Interviewer: The target is a DUF4286 family protein from Pseudomonadota: MSVAPHLLVVAVQVDPAVEKDWNDWYDKVHLPDIAGCPGFLSGARYQSVDEKGERHYLTVYELSNPDALKTSEFAKLRGWGPFVGKVTYTSRCYSRLTGEKAGS

The starting nanobody, numbered sequentially along its chain, is: QVQLVESGGGLVQAGGSLRLSCAASGYTGTFYAMGWFRQAPGKEREGVAAMYIKADFPLYADSVKGRFTISRDKGKNTVYLQMDSLKPEDTATYYCAAGNINEVGENFAHWGQGTQVTVSS

Here is the predicted structure of the unmutated complex.
Amino acid sequence: MSVAPHLLVVAVQVDPAVEKDWNDWYDKVHLPDIAGCPGFLSGARYQSVDEKGERHYLTVYELSNPDALKTSEFAKLRGWGPFVGKVTYTSRCYSRLTGEKAGS
Amino acid sequence: QVQLVESGGGLVQAGGSLRLSCAASGYTGTFYAMGWFRQAPGKEREGVAAMYIKADFPLYADSVKGRFTISRDKGKNTVYLQMDSLKPEDTATYYCAAGNINEVGENFAHWGQGTQVTVSS
């Protein structure tokens, strides 16, 4: 298992009224578009349910360098499109401190 | 210069069908998205349907799901809106739009002049 040098981590909660459409859009349109930008190595989405029963979503993009976030390609595609105002989110770029290979 | 031309509007009785077309000219690339908006007198413009072209992925307003279908011609900048089971509430000017989407919401750079759809009871 390789360990990327940088990550873009996006944590989201979404208005339940649009959640199904937002997930479909994210999976079929947004994730492939963003992950296809220069400097993006991969993207994956995760979900969790907290102790109050609320659903939390996490997207992790692997980046080759933090300048991936400064391209015109990314600038044109970032954002929540038709779901602006329906999500609460944070977004942060992390640089790798250390890494371990699995299974050695 | 990009131009969007709508056609197919008209007068129809409730329960009827119409098919709108929107053709783009003056643009040789592929738009990120194309879609349909509508505005009734005294109301705000609202999104009806959008097609994300690369993904071939449609989105619909809740009020039209199951009744309207957006489609496109592959390799052309043309979209269609098939409107079935029309209701008087669907009466509006329908606008075609094309362009990109950004983080502040859908921001279509190009708009047609609109075509009137009137649904009588």

Designer: All structures, and all verdicts on whether a change helps, harms or preserves binding, are computed rather than measured.

Interviewer: Can the K54L variant out-bind the starting design?

Designer: No, it is predicted to fall short. Lys54 in CDR2 only grazes the target's Asp33, yet with leucine no reliable binding arrangement emerges. A positive charge near that acid may matter more than the faint contact suggests.

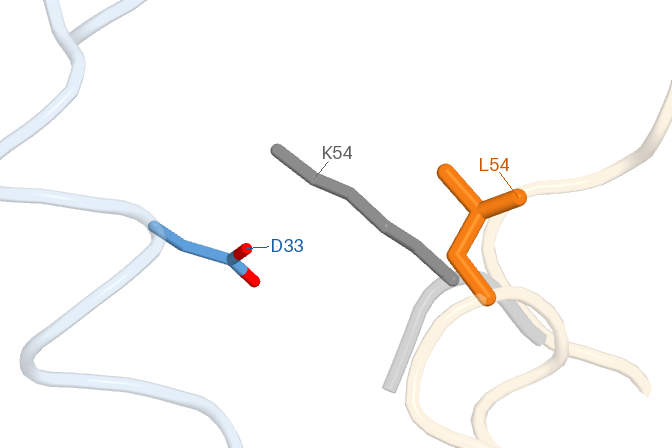
K54L beside Asp33, with the old side chain gray, the new one orange and target residues blue. The close-ups each come from a single predicted structure, whose polar contacts are dashed; the text follows the consensus of the predictions, so the two can differ.

Interviewer: How does E103D alter recognition of the target?

Designer: Predicted recognition improves, making this the current lead. Glu103 in CDR3 forms a salt bridge with the target's Arg78 and rests against its Gly79. The shorter aspartate keeps only the Gly79 contact, so the bridge looks dispensable, though its loss doesn't explain the gain.

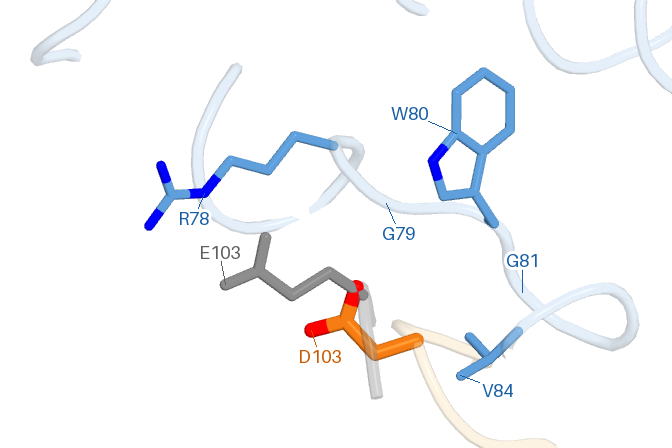
E103D with target residues Arg78 to Gly81 and Val84.

Interviewer: Does L59I enhance binding?

Designer: No, it reduces predicted binding. Leu59 in CDR2 lies against the target's Asp21, Trp25 and Phe83, whereas isoleucine meets only Pro82. Both are hydrophobic, so branching closer to the backbone probably spoils the fit.

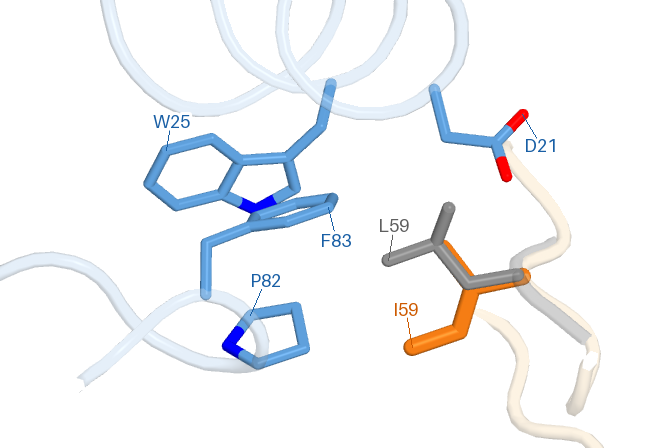
L59I with the target's Asp21, Trp25, Pro82 and Phe83.

Interviewer: Suppose someone swaps in F57V/D103S. Is that an upgrade?

Designer: No, a large predicted downgrade, with no dependable docking. In the current lead, CDR2's Phe57 covers the target's helical Asp24, Trp25, Lys28 and Val29, and Asp103 meets its Gly79. Valine is probably too small for that helical patch, but this step can't separate the two changes.

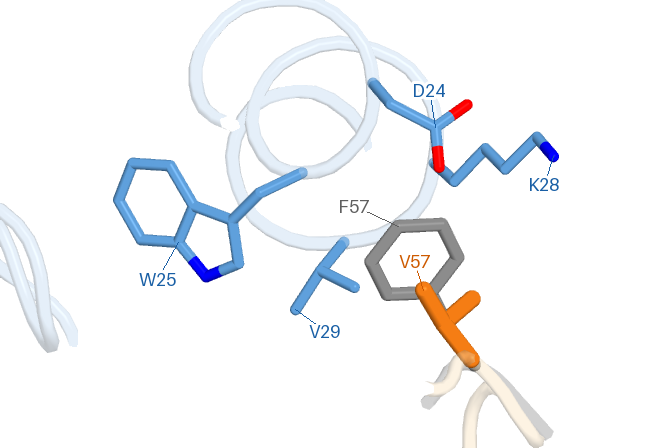
F57V with the target's Asp24, Trp25, Lys28 and Val29.

Interviewer: Evaluate D103R/V104F: better, worse or equivalent?

Designer: About equivalent in the prediction, so the current lead stays. Arginine loses the target's Gly79, while Phe104 sits against its Gly81 and Pro82, where valine only brushes Val84. The binder's Ile101 also reaches target Lys76, and its Asn102 hydrogen-bonds to the backbone of Lys76 and Leu77. Gains and losses may cancel.

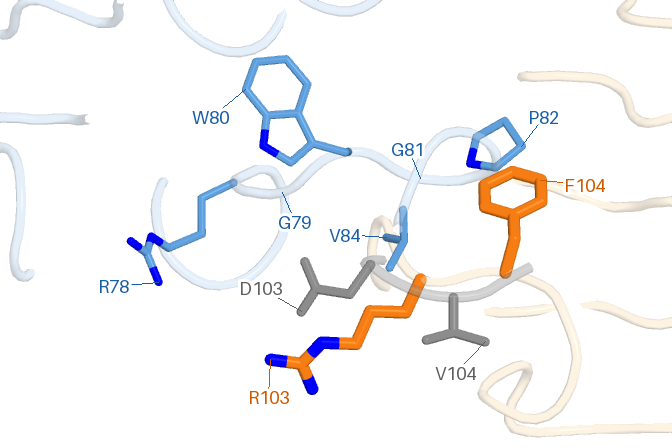
D103R/V104F with target residues Arg78 to Pro82 and Val84.

Interviewer: Can Y32H/D103T out-bind the current lead?

Designer: No, it is predicted to tie and isn't kept. Like Tyr32 in CDR1, histidine hydrogen-bonds to the target's Asp33 and leans on its Leu77, so another polar ring seems able to serve. Thr103 trades the target's Gly79 for a faint touch on Gly81.

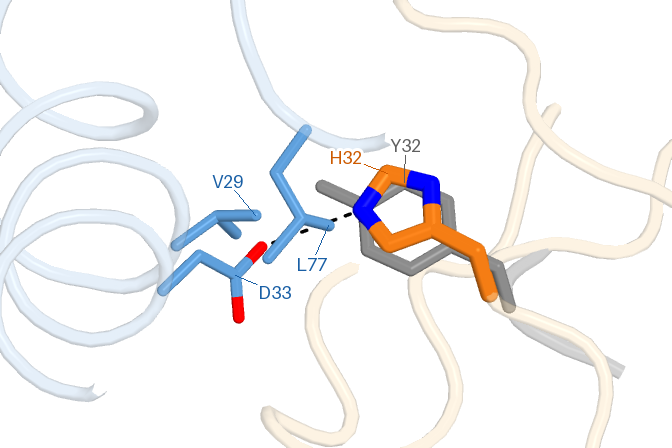
Y32H with the target's Val29, Asp33 and Leu77.

Interviewer: What does Y32A do to recognition?

Designer: It worsens in the model. Alanine holds neither Asp33 nor Leu77 on the target. Alongside the histidine result, that suggests this position needs some bulk and perhaps a hydrogen-bonding group.

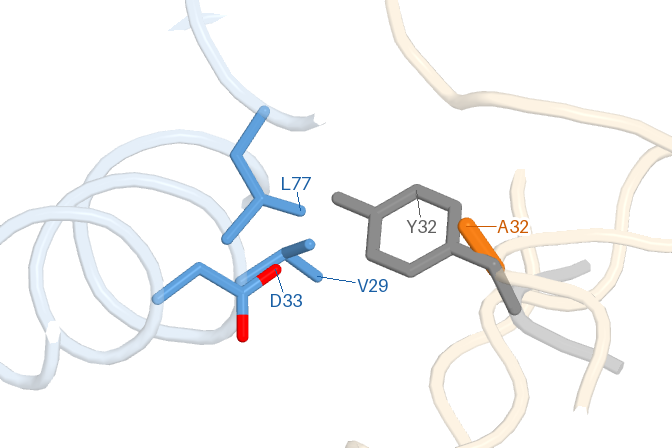
Y32A with the target's Val29, Asp33 and Leu77.

Interviewer: Does F57Q strengthen binding?

Designer: No, predicted binding drops sharply, and the nanobody can't be placed with confidence. This isolates the binder's Phe57: a flexible, polar amide is presumably a poor substitute for a flat hydrophobic ring against the target's Trp25 and Val29.

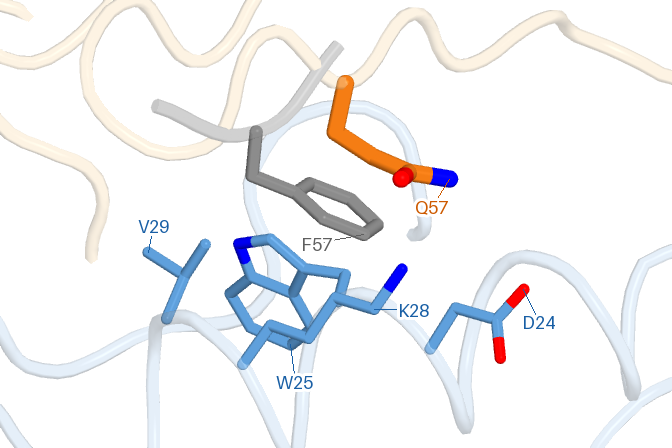
F57Q with the target's Asp24, Trp25, Lys28 and Val29.

Interviewer: Would Y52S/L59I be an upgrade?

Designer: No, a steep computed downgrade, leaving no trustworthy complex. Serine removes the CDR2 ring that meets the target's Trp25 and Val29, while isoleucine replaces the leucine at its Asp21, Trp25 and Phe83. L59I alone costs less, so losing Tyr52 probably adds to the damage.

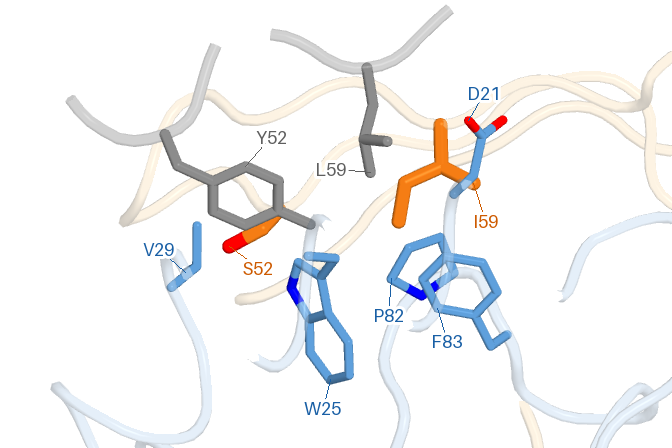
Y52S/L59I with the target's Asp21, Trp25, Val29, Pro82 and Phe83.

Interviewer: How would you rate K54R/A55D?

Designer: A far worse binder by prediction, with no settled position on the target. In the current lead, Lys54 forms a salt bridge with target Asp33, and Ala55 touches target Val29. Arginine keeps the charge, so I suspect the aspartate, an acid beside a hydrophobic residue, but neither change is tested alone.

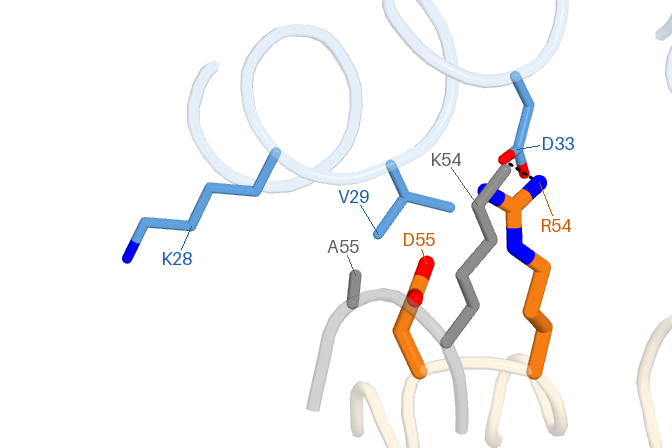
K54R/A55D with the target's Lys28, Val29 and Asp33.

Interviewer: Can F57I/L59T beat the current lead?

Designer: No, it is expected to fall far short, and its docking is uncertain. The binder's Phe57 and Leu59 both border the target's Trp25. Smaller side chains branched near the backbone probably can't cover that surface.

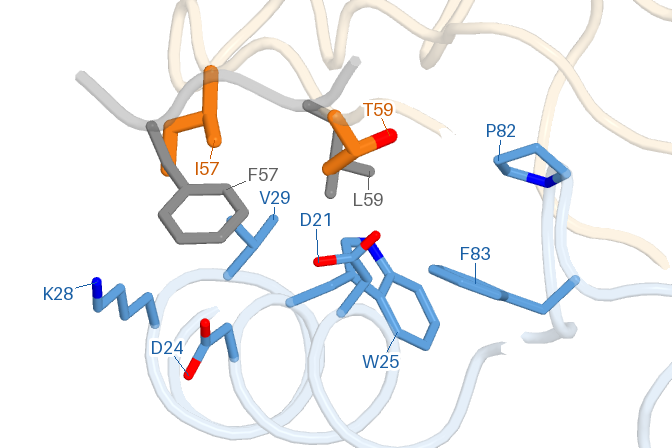
F57I/L59T with target residues including Trp25, Val29 and Phe83.

Interviewer: How does F57M/D103W affect recognition?

Designer: Modelled recognition worsens. Methionine retains phenylalanine's contacts with the target's Asp24, Trp25, Lys28 and Val29, while Trp103 meets its Pro82 instead of Gly79. A long hydrophobic chain seems to stand in for the ring better than the other replacements, though either change could cause the decline.

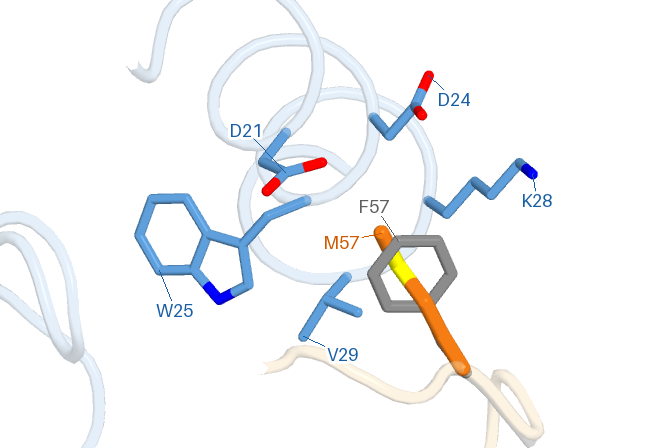
F57M with the target's Asp21, Asp24, Trp25, Lys28 and Val29.

Interviewer: Does I101Y/G105A enhance binding?

Designer: Yes, predicted binding rises greatly, and this becomes the current lead. In CDR3, Ile101 touches the target's Pro82, whereas Tyr101 lies against its Lys76. Ala105, like the glycine, makes no lasting contact. The binder's Asn102 gains hydrogen bonds to the backbone of target Lys76 and Leu77, and its Leu59 shifts from Trp25 to Pro82.

The ring may suit lysine's long hydrocarbon stem, and alanine may stiffen the loop, but neither change can claim the credit alone. Those Asn102 bonds also appear with D103R/V104F, which ties, so they are unlikely to be the whole explanation.

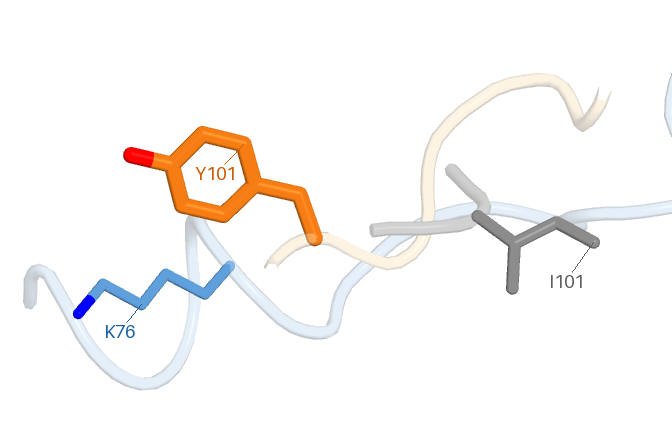
I101Y beside the target's Lys76, with the old binder laid onto the new pose.

Interviewer: Suppose G99T/F108L goes in. Is that an upgrade?

Designer: Yes, a predicted upgrade, and it is carried forward as the current lead. Neither CDR3 position holds the target before or after, although the binder's Val104 moves from target Val84 to Gly81. The contacts don't explain the gain; the loop's shape may be responsible.

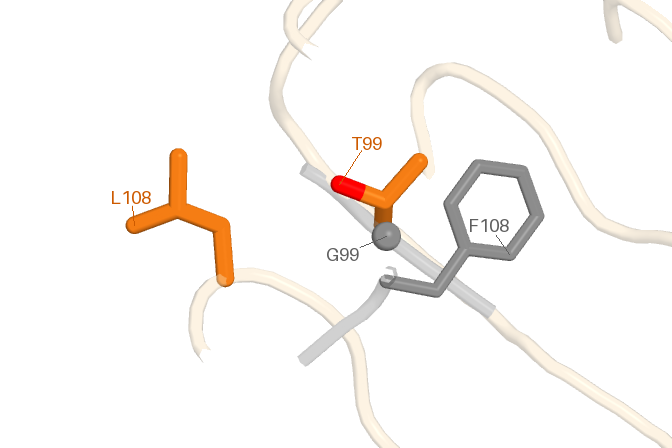
G99T/F108L, with no target residue close enough to draw.

Interviewer: Is K54I/V104P better, worse or equivalent?

Designer: Worse, by prediction. Ile54 gives up lysine's light touch on target Asp33, Pro104 loses valine's contact with Gly81, and the binder's Ala55 leaves Val29. Its Tyr32 gains contact with Asp33, while Asp103 meets Gly79 and hydrogen-bonds to the Trp80 backbone, apparently without compensating. The lost charge or proline's rigidity could be responsible.

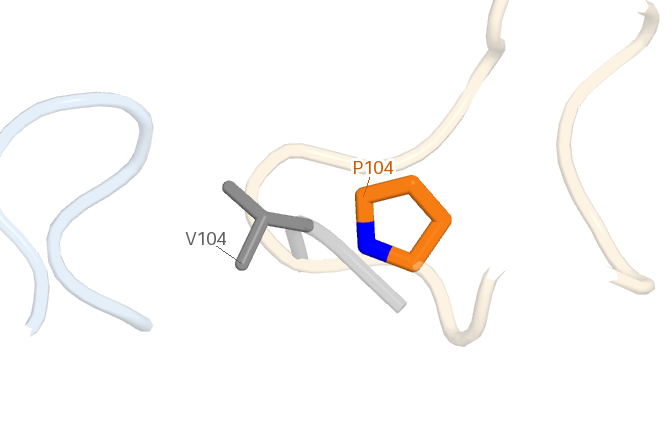
V104P, with the old binder laid onto the new pose and no target residue close enough to draw.

Interviewer: Can Y52L out-bind the current lead?

Designer: No, it is predicted to fall far short. Leucine keeps the target's Val29 but loses its Trp25. The binder's Leu59 also leaves Asp21 and Phe83, and its Val104 leaves Gly81. It gains a Lys54 salt bridge to Asp33, an Asn102 hydrogen bond to the Arg78 backbone and an Asp103 contact with Gly79, but these don't rescue it. Tyrosine's ring probably helps seat the whole interface.

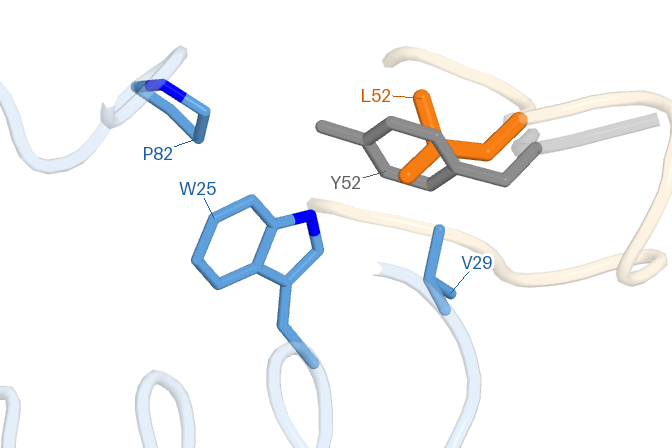
Y52L with the target's Trp25, Val29 and Pro82.

Interviewer: Which design comes out best overall?

Designer: The one carrying G99T/I101Y/E103D/G105A/F108L, all in CDR3. It has a confidently modelled interface and is predicted to bind far better than the start: QVQLVESGGGLVQAGGSLRLSCAASGYTGTFYAMGWFRQAPGKEREGVAAMYIKADFPLYADSVKGRFTISRDKGKNTVYLQMDSLKPEDTATYYCAATNYNDVAENLAHWGQGTQVTVSS

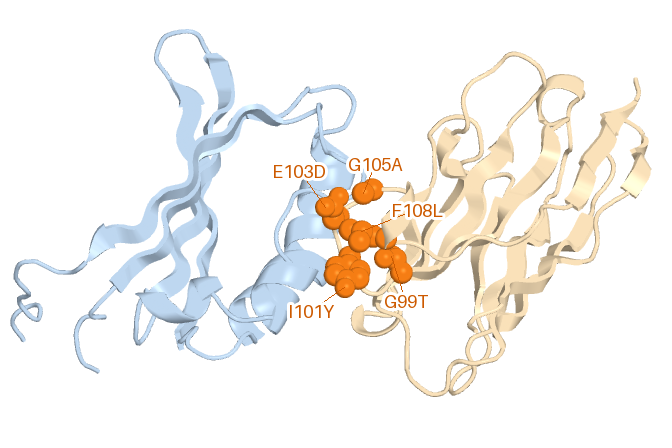
The final complex, target pale blue and binder pale orange, with side chains that differ from the start as orange spheres.

Interviewer: What does this target want from a binder?

Designer: The predictions favor hydrophobic cover of its helical Trp25 and Val29, with aromatic rings at binder positions 52 and 57 and a small alanine at 55. They favor Leu59 against the target's Phe83, Lys54 near its Asp33, and a polar ring at binder position 32 beside Leu77. The framework's Lys65 pairs with target Asp21, although that is never tested.

In CDR3, the favored combination places Tyr101 against the target's Lys76, Asn102 along the backbone of Lys76, Leu77 and Gly79, and Val104 against Gly81. Aspartate is preferred to glutamate at binder position 103, even without a salt bridge.

The predictions argue against replacing the CDR2 rings, using isoleucine at 59, making 54 hydrophobic or shrinking 32 to alanine, and probably against an acid at 55.